# Antibody variants against a DUF86 domain-containing protein

A glutamate on one helix of the target, a DUF86 domain-containing protein, marked the binding site: in the starting antibody Fv, three consecutive residues of CDR-H3 formed backbone hydrogen bonds with it. All structures and binding outcomes described here were computed by a predictive model, and none was measured.

Target sequence: MRRDIKLYVNDILDAILAIEKFVEGMNFEKFKRDDKTSSAVIRKFEIIGEATKHIPDEIRQKYPNIPWKEMAGFRDKLIHFYFGIKYELVWNTIKIELPELKNKIEKVLKELGGE

Starting Fv: VH: EVQLVQSGAEVKKPGESLKISCKGSGYTSSSNIIAWVRQMPGKGLEWMGMIYAQISAARYSPSFQGQVTISADKSITTAYLQWSSLKASDTAMYYCARLPGALTGDRTYWGQGTLVTVSS VL: DIVMTQTPLSSPVTLGQPASISCRSSQSLTDSEGNKYLSWLQQRPGQPPRLLIYKGTIRNSGVPDRFSGSGAGTDFTLKISRVEAEDVGVYYCMQELTEPYTFGGGTKVEIK

Modelled complex:
Amino acid sequence: MRRDIKLYVNDILDAILAIEKFVEGMNFEKFKRDDKTSSAVIRKFEIIGEATKHIPDEIRQKYPNIPWKEMAGFRDKLIHFYFGIKYELVWNTIKIELPELKNKIEKVLKELGGE
Amino acid sequence: EVQLVQSGAEVKKPGESLKISCKGSGYTSSSNIIAWVRQMPGKGLEWMGMIYAQISAARYSPSFQGQVTISADKSITTAYLQWSSLKASDTAMYYCARLPGALTGDRTYWGQGTLVTVSS
Amino acid sequence: DIVMTQTPLSSPVTLGQPASISCRSSQSLTDSEGNKYLSWLQQRPGQPPRLLIYKGTIRNSGVPDRFSGSGAGTDFTLKISRVEAEDVGVYYCMQELTEPYTFGGGTKVEIK
């Protein structure tokens, strides 16, 4: 059980790291115009959401400072079905919110690995 | 505790410019997203627009696009609402609100309001 | 824009009796994980809006338990189990799913 959970937590971390690499060296204006990069970023957020759905409630309760429910539905928040990608929200998420999440996920993975 | 403190009431004439402020404190999250909301006398609440302060990106409701400018000073967590030329129809109460981010924060916090009166 | 339709427009209530306020959205405000992007606000006479309920059902800190929120999808309800004099004011629902964020037209609760 913990081994399966570690794999899903690692999938979340890998997706975060990929997003950081995809936008490396970009500013917002370049990101907004780069359909290839922004689409790849959205796919990584979908992977985060799917992996999060496999995290059992007892683990989610052990780490209540991680926004598990928001992570699982994150793609739906970032894309309007009619207007497409919410570029400002996505960029704010990547630059401001994601680093905090990354640190929390790294801690979870380390604690699961040490036990 | 999160607090939003707005600048004081304003009495203006049509055609004058105005810039009102919303200063936040007590934040526990690095994300700072500030919305502006209009309430005309005796009317309901209208979302005017918002700013993602750290990335200096503003978005406007279609009804307010081109009518006002929303800006922020990231170093002191202050957001601004600005008119280049006020109209009598701009007479209203203006609220700021701090919005939760996509992953951080869970609730909206409201400022006390700024009454703007525009009369000849 | 997501249209928010709020009923009733006015709710005169006898002191100590319940009040119920309905909010309907033009699109679902619930995502596939059950997150609800709906808040309820109270505005007492002469005061700024005050957050009562967020995420559809969660009472904000300091809000009495006589206030409750329920609903999902496109239909949400705010209930006051026993209206008190301090509950007089206008109540708004607000959707937080997508920009521009939008409000219901308001419901005036008053003591008759």

Residues are numbered sequentially along each chain. Each variant was built on the current lead, the best design up to that point.

## Light-chain Y37V

Against this target, the light-chain Y37V variant was predicted to be a far worse binder than the starting design. The CDR-L1 tyrosine had rested against target K77, and with valine no reliable complex emerged. Valine was probably too short to replace an aromatic ring lying along the lysine.

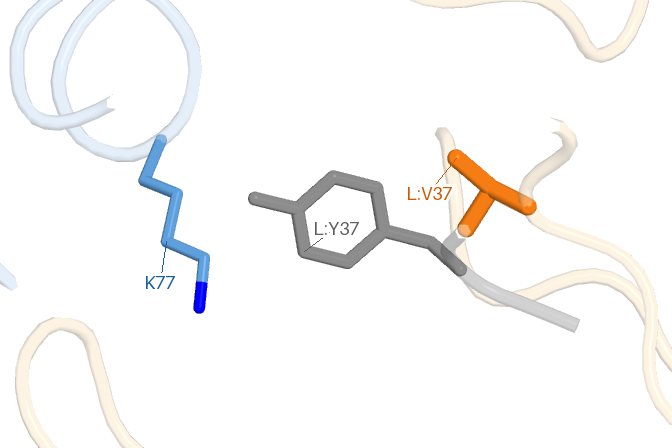
Light-chain Y37V beside target K77, with the old side chain in gray, the new one in orange and target residues in blue. The close-ups each come from a single predicted structure, whose polar contacts are dashed; the discussion ignores those that don't recur across predictions.

## Heavy-chain L103R

The binder with heavy-chain L103R was predicted to fall far short of the current lead. This CDR-H3 leucine had nestled among target P67, M71, F74, T93 and E97, with its backbone bonded to E97. The arginine variant could not be placed with confidence, suggesting that this largely nonpolar pocket did not accommodate a long, charged side chain.

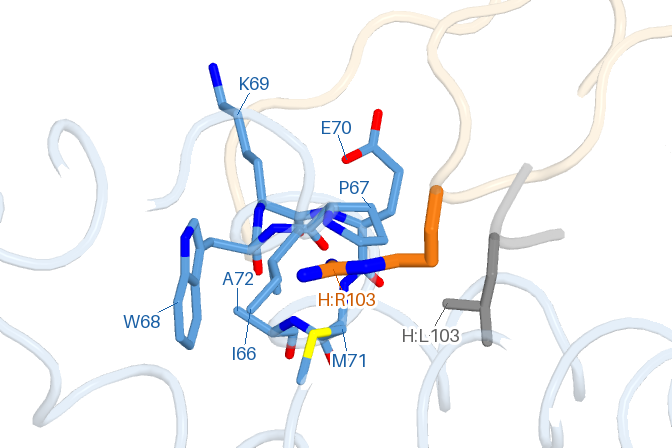
Heavy-chain L103R laid onto the earlier pose, near target P67, W68 and M71.

## Heavy-chain S30K and T104S

Heavy-chain S30K with T104S, compared with the current lead, was predicted to enhance affinity greatly, and both swaps were carried forward. In CDR-H1, S30 had hydrogen-bonded to target E100 and the I96 backbone, whereas K30 only grazed I96. In CDR-H3, S104 kept both of the threonine's hydrogen bonds to target E97 but lost its packing there.

Nearby, heavy-chain A102 gained a backbone bond to target K77 and traded contact with F74 for T93, while heavy-chain L103 reached target L101. Light-chain N35 lost its bond to target K69. Lysine may have suited the acidic surroundings, but neither swap could be credited alone.

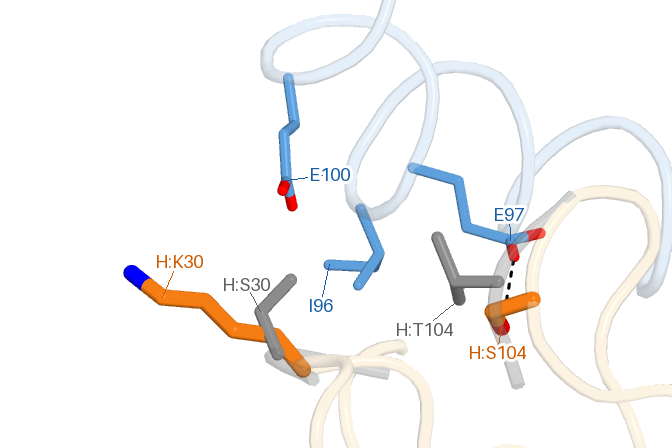
Heavy-chain S30K and T104S with target I96, E97 and E100.

## Heavy-chain L103V and light-chain S32G

The variant pairing heavy-chain L103V with light-chain S32G was modelled as a worse binder than the current lead. The Fv adopted a different pose, with V103 against target Y8, I47, E50 and A51 and its backbone bonded to D11. In CDR-L1, the serine's hydrogen bond to target D76 gave way to a faint contact with M1. Trimming either side chain could have unsettled the original pose.

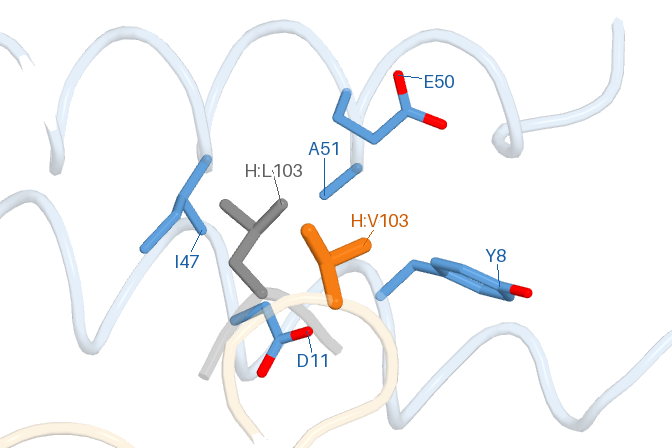
Heavy-chain L103V, with the old binder laid onto the new pose, near target Y8, D11, I47, E50 and A51.

## Light-chain S32N

The binder with light-chain S32N was expected to underperform the current lead. Serine had hydrogen-bonded to target D76, which asparagine merely brushed. Although both can donate hydrogen bonds, the short hydroxyl apparently fitted this carboxylate better.

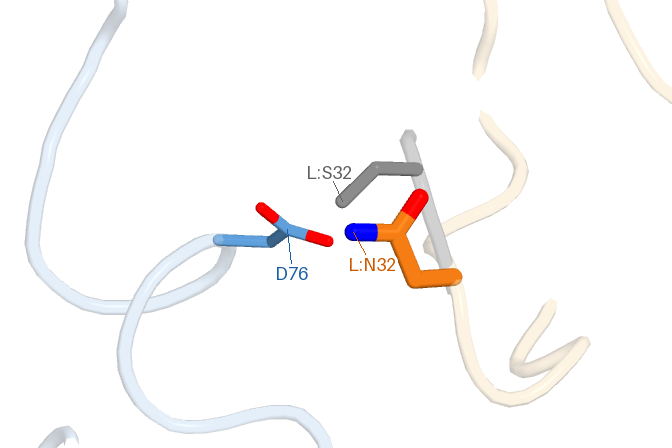
Light-chain S32N beside target D76.

## Heavy-chain A102D

Relative to the current lead, heavy-chain A102D was predicted to reduce affinity sharply. The CDR-H3 alanine had lain against target L89 and T93, with backbone bonds to K77 and E97. Aspartate, in an altered pose, made only slight contact with target Y87. A carboxylate so near target E97 would probably have been repelled, and costly to bury.

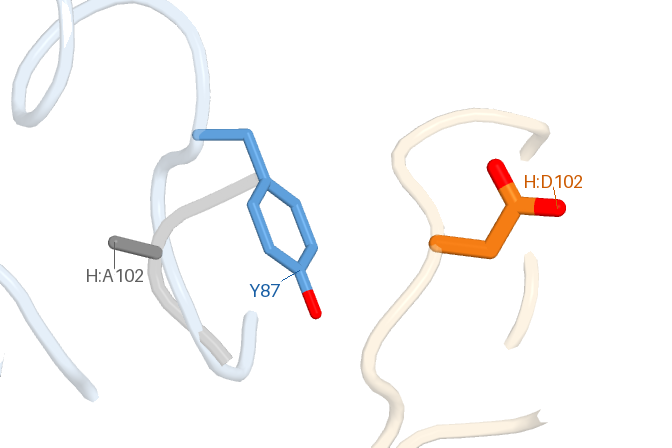
Heavy-chain A102D, with the old binder laid onto the new pose, near target Y87.

## Heavy-chain A102Q and light-chain L97S

The variant with heavy-chain A102Q and light-chain L97S was predicted to be a much poorer binder than the current lead. No dependable pose remained to support either the alanine's contacts or those of the CDR-L3 leucine, which had touched target H80 and made a backbone bond to K86. Crowding by glutamine, loss of the leucine's packing, or both may have been responsible.

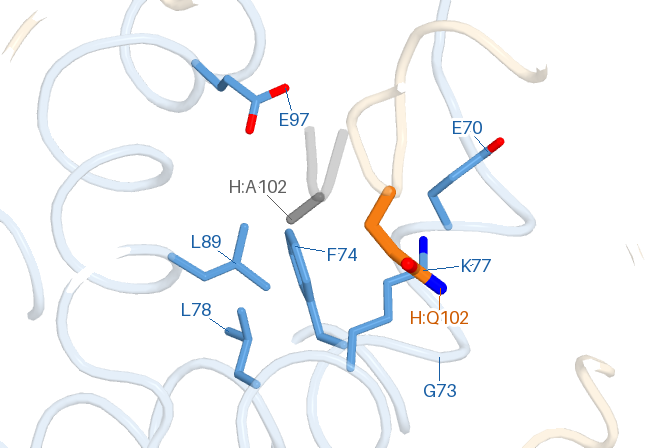
Heavy-chain A102Q laid onto the earlier pose, among target F74, K77, L78, L89 and E97.

## Heavy-chain S104Y

The binder with heavy-chain S104Y roughly matched the current lead in predicted binding, and serine was retained. Tyrosine lost the side-chain hydrogen bond to target E97 but kept the backbone one, leaned on P67, E97 and E100, and bonded to the L101 backbone. These gains may have offset the loss.

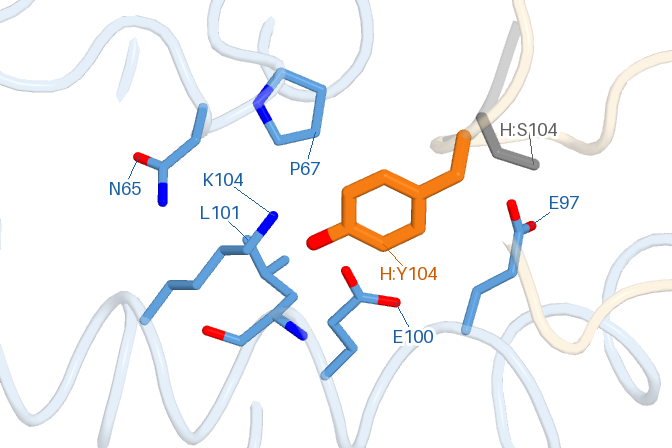
Heavy-chain S104Y with target P67, E97, E100 and L101.

## Heavy-chain G101W

Heavy-chain G101W, compared with the current lead, was predicted to lower affinity greatly. Tryptophan pressed against target E97, which glycine had scarcely reached, but neighbouring contacts shifted. Heavy-chain A102 lost its backbone bond to target K77 and exchanged T93 for F74, while heavy-chain L103 exchanged target P67 for M71. Light-chain N35 regained its bond to target K69. Glycine probably allowed a CDR-H3 shape that the bulky ring disturbed.

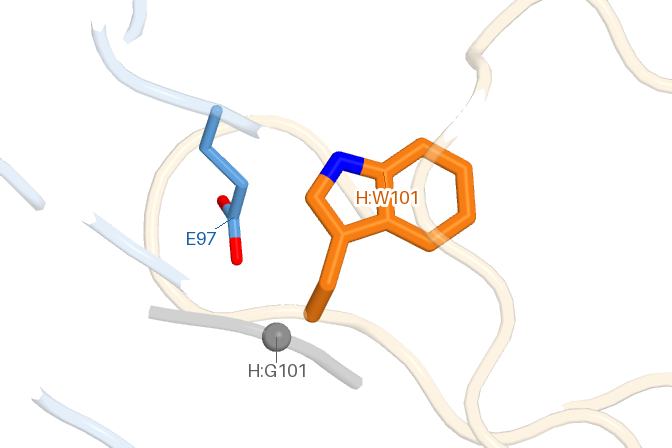
Heavy-chain G101W beside target E97.

## Heavy-chain R107P

The heavy-chain R107P variant was predicted to be a better binder than the current lead, and replaced it. Neither residue at this CDR-H3 position made lasting contact with the target. Heavy-chain L103 gained target M71, while heavy-chain A102 lost target T93 and heavy-chain S104 lost both bonds to target E97. The contacts did not explain the gain, although proline may have stiffened the loop in a useful shape.

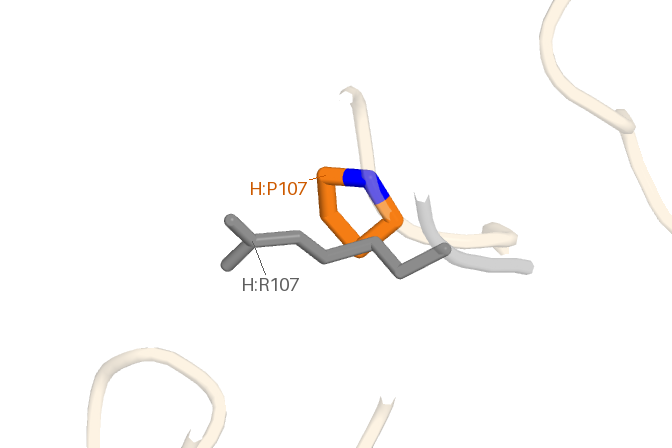
Heavy-chain R107P, with no target residue close enough to be drawn.

## Heavy-chain A102S and light-chain E33D

The binder with heavy-chain A102S and light-chain E33D was computed to underperform the current lead. Serine kept the alanine's contacts, added hydrogen bonds to target T93 and E97, and packed against K77. In CDR-L1, glutamate had spanned target K53, A72 and G73, whereas the shorter aspartate only skimmed A72. That lost reach, or the cost of burying a hydroxyl, may have outweighed the new bonds.

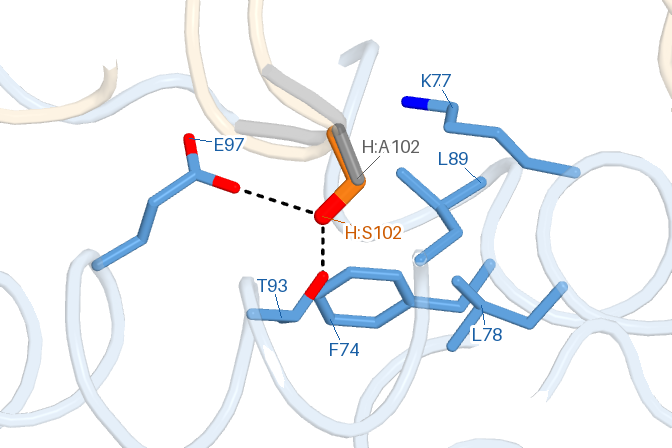
Heavy-chain A102S among target K77, L89, T93 and E97.

## Light-chain Q27N and E33F

Light-chain Q27N with E33F was predicted to preserve roughly the affinity of the current lead, and neither swap was kept. Position 27 in CDR-L1 exchanged a marginal contact with target H80 for one with F83. Phenylalanine at position 33 still met target K53 and A72, though not G73, suggesting that reach mattered more there than charge.

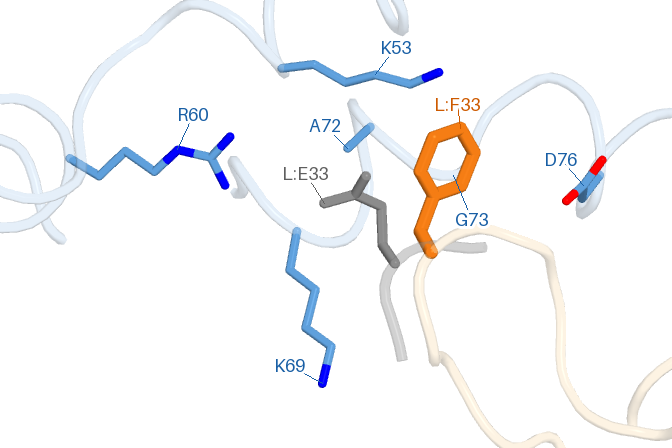
Light-chain E33F near target K53, A72 and G73.

## Light-chain T98V

The light-chain T98V variant was modelled as about as good a binder as the current lead, which stayed unchanged. The CDR-L3 threonine had touched target H80, and the similarly shaped valine touched both H80 and F83. The hydroxyl appeared dispensable beside these rings.

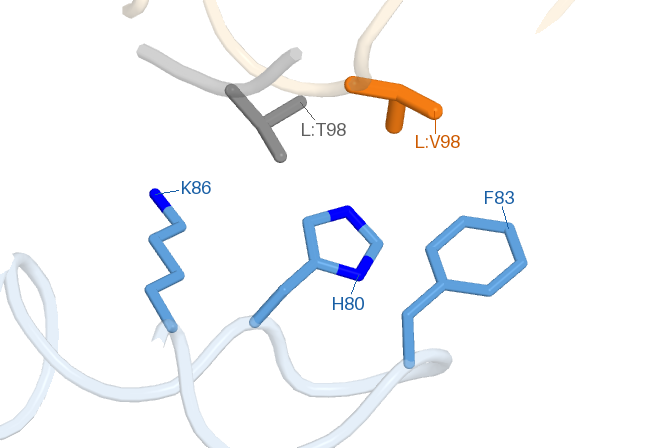
Light-chain T98V with target H80, F83 and K86.

## Heavy-chain S31I and light-chain S32T

The binder with heavy-chain S31I and light-chain S32T was predicted to trail the current lead by a wide margin. The CDR-H1 serine had hydrogen-bonded to target N92 and touched E97, whereas isoleucine held no stable contact. Light-chain T32 kept a backbone bond to target D76 but lost the side-chain bond. Each swap thus removed a polar contact, and their effects could not be separated.

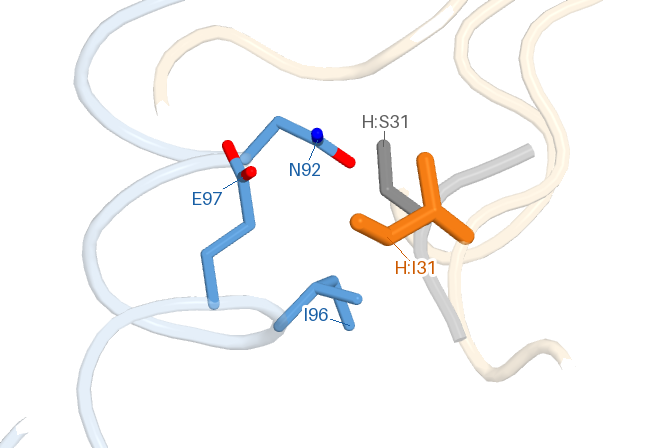
Heavy-chain S31I near target N92, I96 and E97.

## Heavy-chain K30V

Compared with the current lead, heavy-chain K30V was predicted to weaken binding severely. Valine packed against target I96, which lysine had hardly touched, so direct contacts did not account for the result. Lysine may have offered longer-range attraction to target E97 and E100.

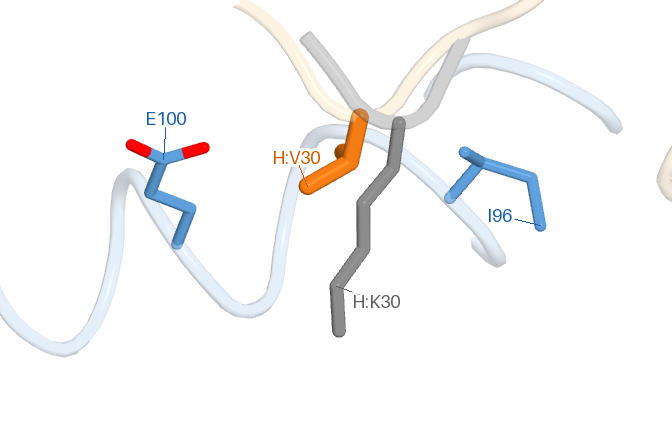
Heavy-chain K30V beside target I96 and E100.

## What the predictions favored

The best design carried heavy-chain S30K, T104S and R107P. It had a confidently modelled interface and was predicted to bind far better than the start.

Final Fv: VH: EVQLVQSGAEVKKPGESLKISCKGSGYTSKSNIIAWVRQMPGKGLEWMGMIYAQISAARYSPSFQGQVTISADKSITTAYLQWSSLKASDTAMYYCARLPGALSGDPTYWGQGTLVTVSS VL: DIVMTQTPLSSPVTLGQPASISCRSSQSLTDSEGNKYLSWLQQRPGQPPRLLIYKGTIRNSGVPDRFSGSGAGTDFTLKISRVEAEDVGVYYCMQELTEPYTFGGGTKVEIK

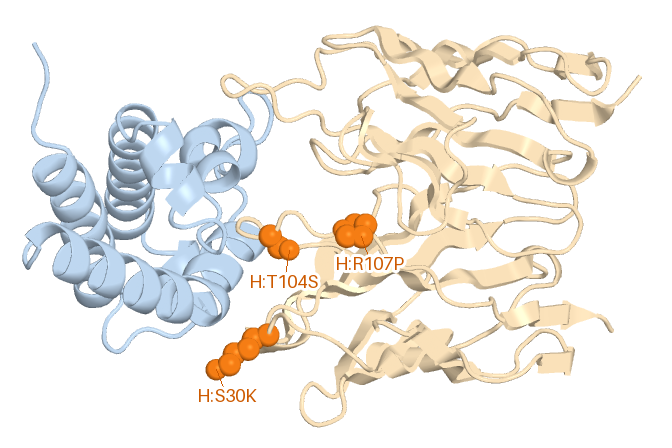
The whole final complex, with the target in pale blue, the binder in pale orange and side chains that differ from the start as orange spheres.

The predictions favored a CDR-H3 that presented its backbone to target E97 and K77, with glycine at heavy-chain 101, alanine at 102 and leucine at 103 filling the nonpolar pocket around target M71 and F74. Lysine at heavy-chain 30 and proline at 107 were preferred despite little or no direct contact. Heavy-chain Y52, I55 and R59 covered the helix around target E88, but were never varied.

On the light chain, the predictions favored tyrosine at 37 against target K77 and serine at 32 bonded to target D76. Heavy-chain S31 appeared to serve target N92 similarly, although it was changed only in a pair. Heavy-chain 104 and light-chain 27, 33 and 98 tolerated some variation. The predictions argued against adding bulk or charge at heavy-chain 101 to 103, replacing the small hydrogen-bonding serines at heavy-chain 31 and light-chain 32, and placing valine at heavy-chain 30 or light-chain 37.